The target is a bacterial protein containing a DUF6917 domain. Its binding site is formed mainly by β-strands and the loop residues beside them, and mixes aromatic and aliphatic side chains with polar and charged ones.

Target sequence: METLRYSAKRHVEGQLVYVLHTRTDERWMHLEDVPSRALLAGEIHELALSINDDLKPTAGVRDVVYIGFFEITVAGIADVGDEVWAGDVHLGDLAGFDFVHMPNHLNVVLSTNQAATGAEMGFDVGTSIRFRTPEGSVLPNVGPRDA

The starting binder is a helical miniprotein of 65 residues: SDFTEEEERELEEFEARVAQMTDEELAELILQLQREVIRDPDDLVKERMWVIAFDLFIQRIRERQ

Co-folded model of the target and the binder:
Amino acid sequence: METLRYSAKRHVEGQLVYVLHTRTDERWMHLEDVPSRALLAGEIHELALSINDDLKPTAGVRDVVYIGFFEITVAGIADVGDEVWAGDVHLGDLAGFDFVHMPNHLNVVLSTNQAATGAEMGFDVGTSIRFRTPEGSVLPNVGPRDA
Amino acid sequence: SDFTEEEERELEEFEARVAQMTDEELAELILQLQREVIRDPDDLVKERMWVIAFDLFIQRIRERQ
């Protein structure tokens, strides 16, 4: 009988389809009380950064800096805590999802120490967006249950 | 229809107006409408304007790919 492994999820990939240059301190967002979402190829979402220390599901978010709109190219599971990379730049870690009244559209919110807009970062349409499982999230087969 | 005749006319005029906007103008409008709709979710005309603007923007993005 095969043992399921924690690292066997399909990682989300996408690309920027529109670069934003907007920031606001008056955005009323409420991060959903879910730790994960499946993101499907062809979906287009907003990608936003926040400097808040305590961003997590159910948090309120007022200050955001927008990166852009991105389209999913490889469907997968996005988990809170995933690292999110634009090209070679680690933008931040997935903090949660702000669900708005639009079908198939989310605000994907990242926690970061250094917020800049997609335009300030110098990103272009086509810049890769990749979600990665953080190092150490895979349990070893010989870990505590073997010891 | 969920809207009065006057509201339907207002929405038709709005749709014609956004069709003439640049992508940058439309993106800025969408972000503004998001804030307004979230602050007053009972304003169904504004919510419909947001949907109209957003659908057009997404359509333009997909046509460029």

The structures and effects described here are all predictions from models, and none has been tested by experiment.

The binder meets the site with helices 2 and 3. On helix 2, A27 rests against target Y18, L31 against target L20, T22 and Y66, and I38 against target W28. On helix 3, W50, F54 and F57 lie across a surface that includes target V100, H101, H105, F69 and Y18. Each mutant is compared with the template, the best design up to that point.

The I38H mutant is predicted to make a stronger interaction than the starting design. The isoleucine offers only nonpolar contact with target W28. Histidine keeps that contact and adds a hydrogen bond to the W28 backbone, while binder R35 comes to rest against target T24. A ring that can both pack and hydrogen bond appears to suit this loop, and the mutant becomes the template.

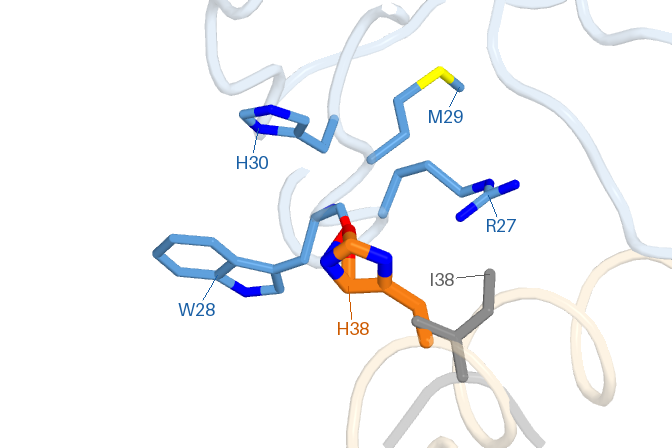
I38H beside target R27, W28, M29 and H30, with the old side chain in gray, the new one in orange and target residues in blue. Dashes in these pictures mark polar contacts in a single prediction; the description keeps to bonds found in a majority of the models.

For D55L, on helix 3, the predicted effect on binding is very unfavorable. The aspartate only grazes target M102, and leucine might seem a better partner for a methionine, yet the mutant has no reliable bound structure. So slight an original contact does not explain the loss.

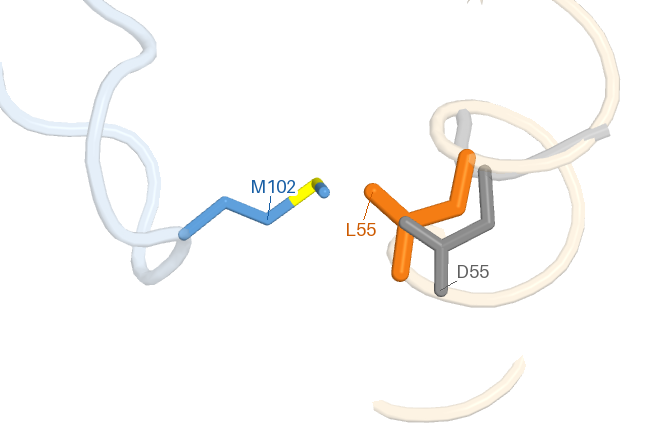
D55L near target M102, overlaid on the template's pose.

Under F57W, the modelled affinity falls steeply. Binder F57 lies against target Y18 and F69, and with tryptophan no convincing complex forms. The larger indole may not fit a space that accommodates a phenyl ring.

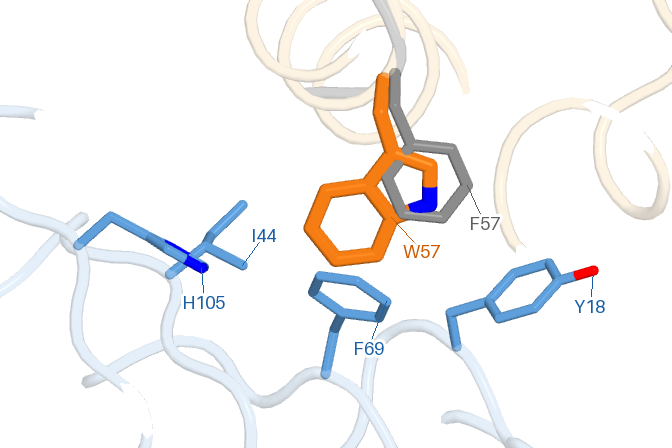
F57W overlaid on the template's pose, with target Y18, I44, F69 and H105.

As a result of L31E, Q34E and H38I together, predicted affinity decreases sharply. Binder E31 hydrogen bonds to target T22 but gives up the leucine's packing. Binder E34 exchanges the glutamine's hydrogen bond to target E46 for one to H105, and both new carboxylates lie close to the negative charge of E46. The return to I38 removes the backbone bond to target W28. Crowded charges and lost packing are plausible causes, but the replacements cannot be judged separately here.

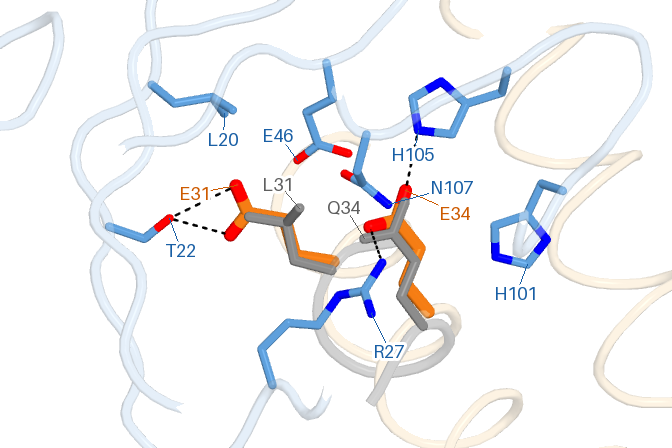
L31E and Q34E among target L20, T22, R27, E46 and H105.

The Q65I mutant is expected to keep about the strength of the template. At the binder's C-terminus, a hydrogen bond to target E71 gives way to glancing contact with V17 and E71, and binder I58 picks up contact with target H105. The terminal hydrogen bond seems dispensable, but the replacement offers no advantage and is not kept.

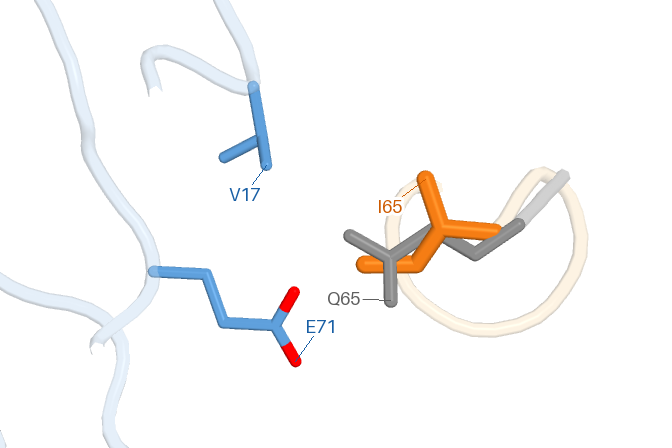
Q65I beside target V17 and E71.

The computed effect of A27L is strongly unfavorable. Binder A27 sits directly against target Y18, and the leucine mutant cannot be placed on the target with confidence. A small side chain probably lets helix 2 approach the strand closely.

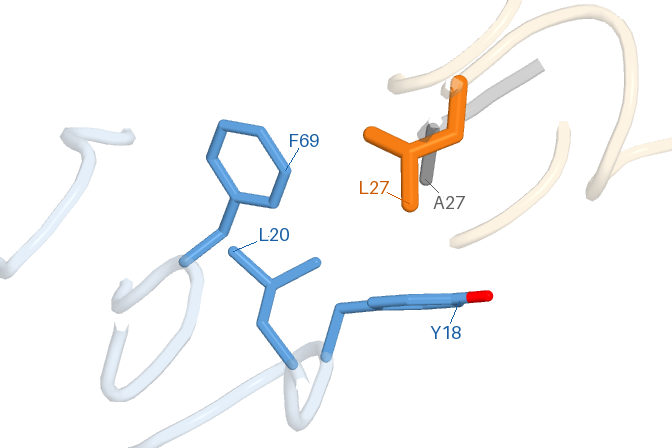
A27L with target Y18, L20 and F69.

With Q34E alone, predicted affinity moves upward. The glutamine's hydrogen bond to target E46 is replaced by a salt bridge to target R27. The new carboxylate is still near E46, but attraction to the arginine apparently outweighs the repulsion. A replacement from a losing combination can therefore be useful by itself. E34 joins H38 in the template.

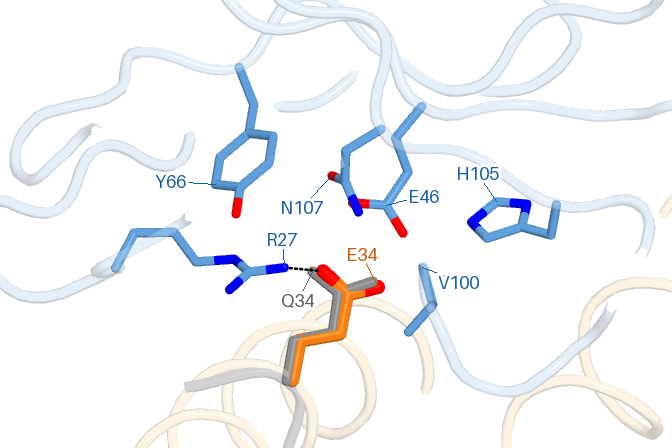
Q34E with target R27, E46, Y66, H105 and N107.

Combining E34L, F54Y and I61L greatly decreases the expected affinity, and no dependable complex is obtained. The leucine at binder position 34 cannot form the salt bridge to target R27. The other replacements alter side chains that rest on target F69 and H105 (position 54) and V17 (position 61). Loss of the charge is a reasonable suspect, though any of them could contribute.

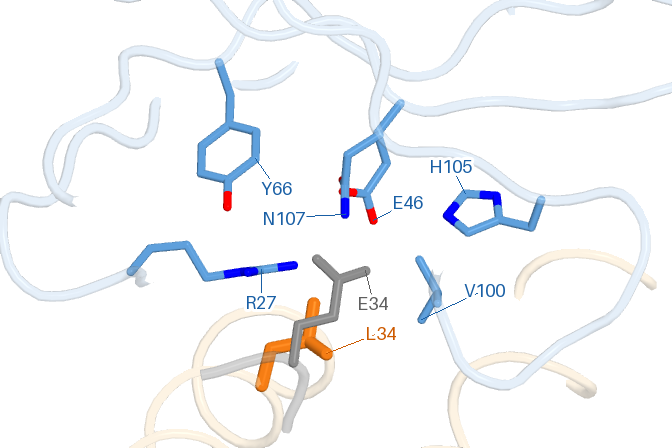
E34L with target R27, E46, V100 and H105.

The modelled interaction of the Q65R mutant is about as strong as the template's. Arginine turns the hydrogen bond with target E71 into a salt bridge, perhaps to little effect because the end of a chain tends to be mobile and exposed to water. Glutamine, isoleucine and arginine all serve similarly, and Q65 stays.

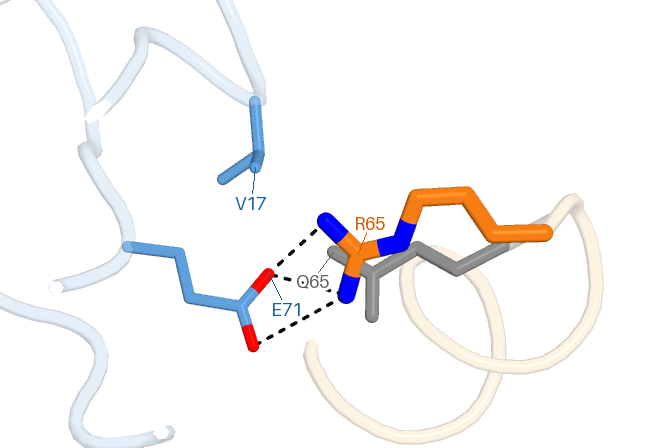
Q65R beside target V17 and E71.

For H38Y, F57K and R64E together, the predicted effect is highly unfavorable, with no trustworthy binding arrangement. The mutant changes the histidine that bonds to target W28, puts a charge in place of the ring lying on target Y18 and F69, and reverses a charge that only skims Y18. Lysine is a poor chemical match for the phenylalanine's surroundings, but its share of the loss is unknown.

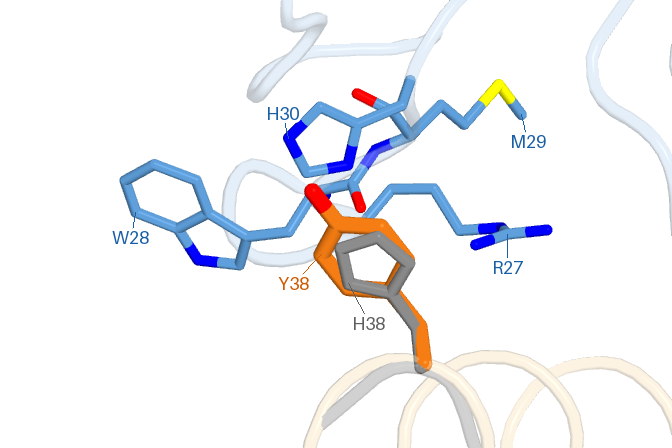
H38Y overlaid on the template's pose, near target R27, W28, M29 and H30.

Under E34A, the computed affinity drops a long way, and the binder again lacks a well-defined position. Alanine removes any repulsion from target E46, but also the salt bridge to target R27. Since glutamine supports a complex too, the position seems to need a long polar side chain, preferably an acidic one.

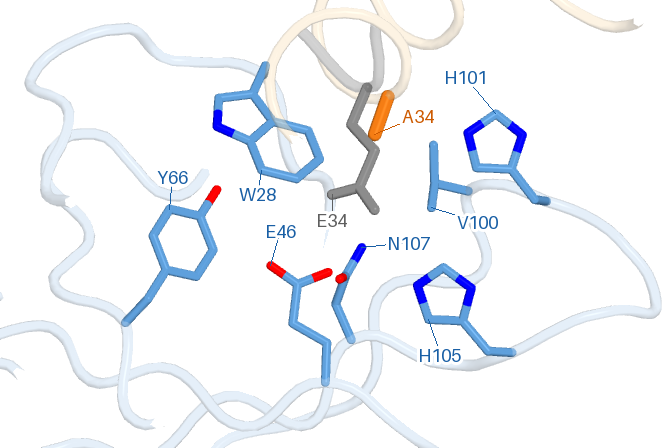
E34A with target E46, Y66, V100, H105 and N107.

After E12D, predicted affinity holds. This position on helix 1 makes no lasting contact with the target as either residue. Binder E34 gains a contact with target V100 without evident benefit, and the template is unchanged.

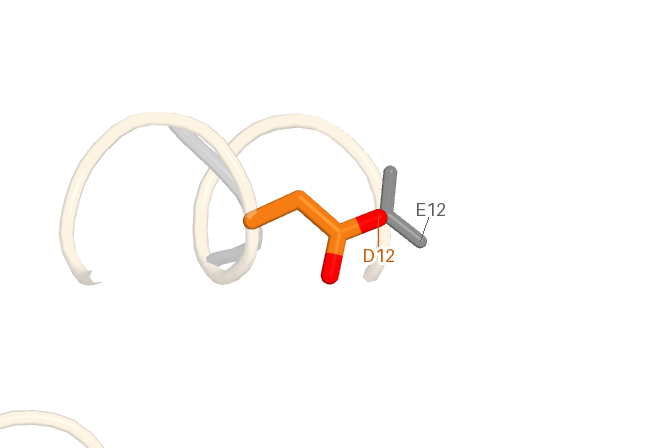
E12D, with no target residue near enough to be drawn.

The mutant carrying A27L, R39H and F54L is predicted to lose much of the template's strength. Here binder L27 does find a place against target Y18 and L20, but binder E24 loses its hydrogen bonds to target Y18 and H21, and L31 loses contact with L20. This fits the idea that bulk at position 27 disturbs the seating of helix 2. However, H39 also gives up the arginine's faint contact with target E26, and L54 presents a smaller side chain to target F69 and H105, so the cause is not isolated.

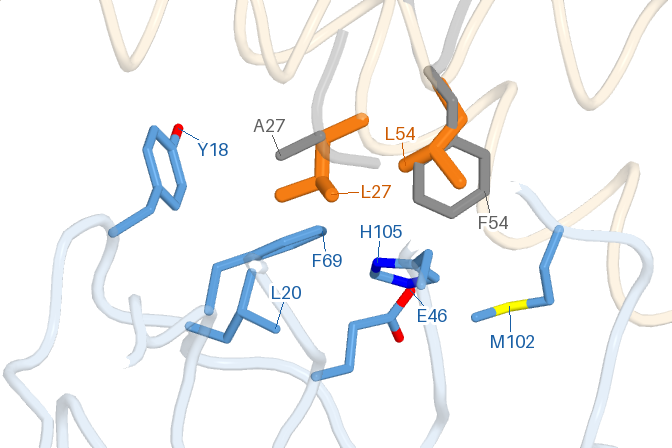
F54L and A27L with target Y18, L20, F69 and H105.

The combined effect of E12D, E28Q and F54Y on binding is predicted to be favorable. Binder D12 remains away from the target, and Q28 hydrogen bonds to target T22 as the glutamate did. Y54 no longer packs against target F69, but stays against H105 and hydrogen bonds to both H105 and the backbone of I44. Elsewhere, binder D23 and E24 gain contacts with target Y18.

The tyrosine hydroxyl is an attractive explanation, and E12D was neutral alone, but F54Y and E28Q have not been separated. F54Y also appeared in a much weaker mutant that lacked E34, so it does not guarantee a gain. All three replacements pass into the template.

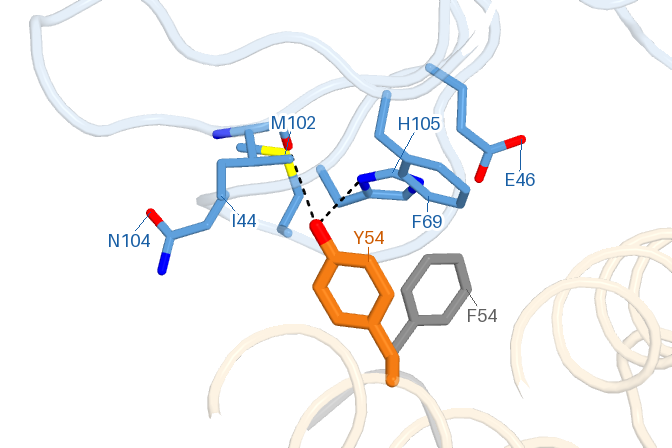
F54Y with target I44, E46, F69 and H105.

Under D23L, A27R and Y54H, modelled affinity moves far downward, and the binder shifts on the target. Binder L23 still touches target Y18. The arginine at binder position 27 leaves Y18 for target L20 and a salt bridge with E46, while H54 bonds to target H101 in place of I44 and H105. Binder Q28 loses its bond to target T22, and L31 its contact with L20. The new polar pairs apparently do not repay the disruption of the original fit.

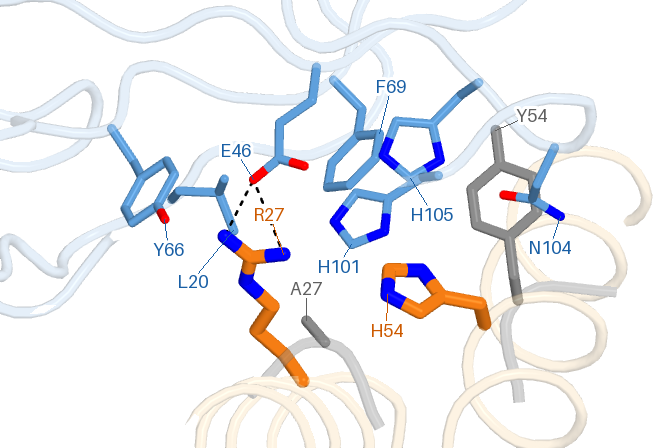
Y54H and A27R with target L20, E46, H101 and H105.

As a result of F57Y, predicted affinity decreases greatly, and no credible complex remains. Only a hydroxyl is added to the ring that contacts target Y18 and F69, but it may lack room or a bonding partner. Together with F57W, this suggests a space closely matched to phenylalanine.

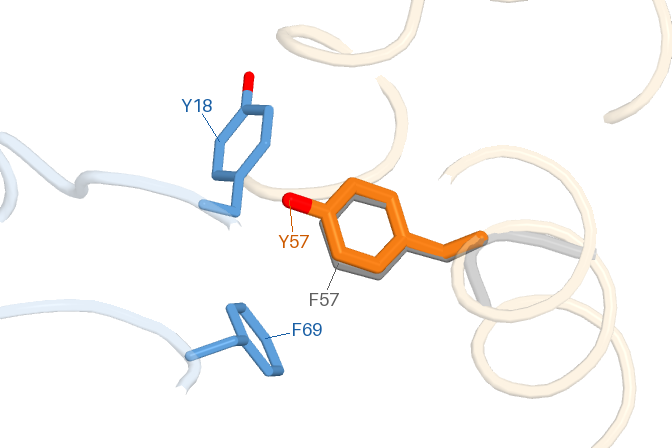
F57Y overlaid on the template's pose, beside target Y18 and F69.

With L31F, W50Y and R64Q, the computed interaction is far weaker than the template's. Binder F31 touches the same target residues as the leucine, but Y50 keeps only V100, losing H101 and H105, and Q64 no longer reaches target Y18. Binder A27 also parts from Y18, Y54 loses its bond to the target I44 backbone, and R62 its salt bridge to target E71. Extra bulk on helix 2 and reduced coverage on helix 3 may both contribute.

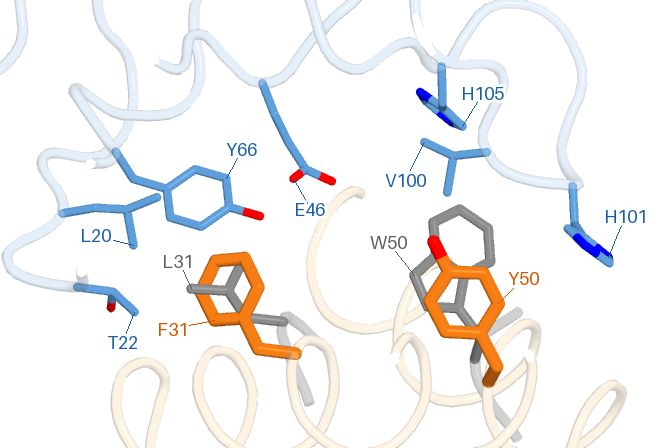
L31F and W50Y with target L20, T22, Y66, V100, H101 and H105.

The predicted effect of E24D is essentially null. The shorter side chain on helix 2 loses its hydrogen bond to target Y18, but the backbone bond to Y18 and the contacts with target H21 persist. These seem sufficient, and the template retains E24.

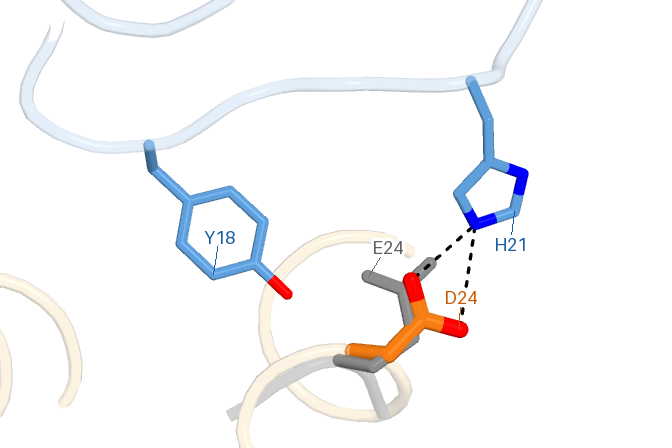
E24D beside target Y18 and H21.

The best design overall carries E12D, E28Q, Q34E, I38H and F54Y. It is predicted to bind far better than the starting design, with a confidently modelled interface.

Final sequence: SDFTEEEERELDEFEARVAQMTDEELAQLILQLEREVHRDPDDLVKERMWVIAYDLFIQRIRERQ

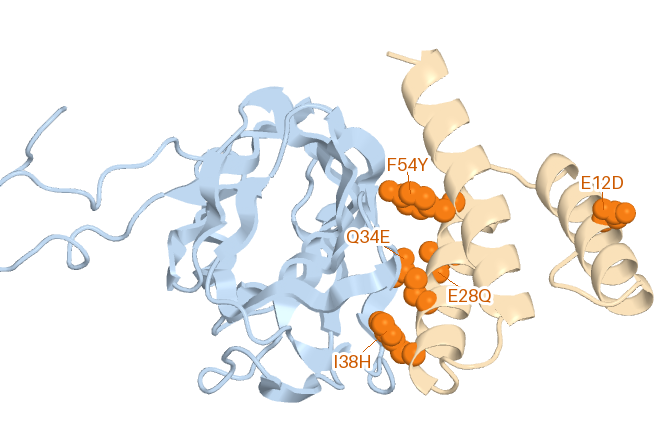
The final complex, with the target in pale blue, the binder in pale orange and side chains that differ from the start as orange spheres.

For this target, the predictions favor closely fitted nonpolar contacts accompanied by well-placed polar groups. Helix 2 of the binder does best with a small residue at 27 against target Y18, and with leucine at 31 against target L20, T22 and Y66. Glutamate is preferred at 34, where in the final model it pairs with target R27 and hydrogen bonds to H105 and N107. Histidine is preferred at 38, where it finally packs against target W28 and bonds to D98. Either acidic residue serves at 24, opposite target H21.

On helix 3, the predictions favor phenylalanine at 57 against target Y18 and F69. They also support tryptophan at 50 over target V100, H101 and H105, and tyrosine at 54 reaching target I44 and H105, although that evidence comes from combined replacements. Positions 12 and 65 tolerate the changes tried. The models argue against bulk at 27, a nonpolar residue at 34, leucine at 55, and even a modest enlargement of the ring at 57.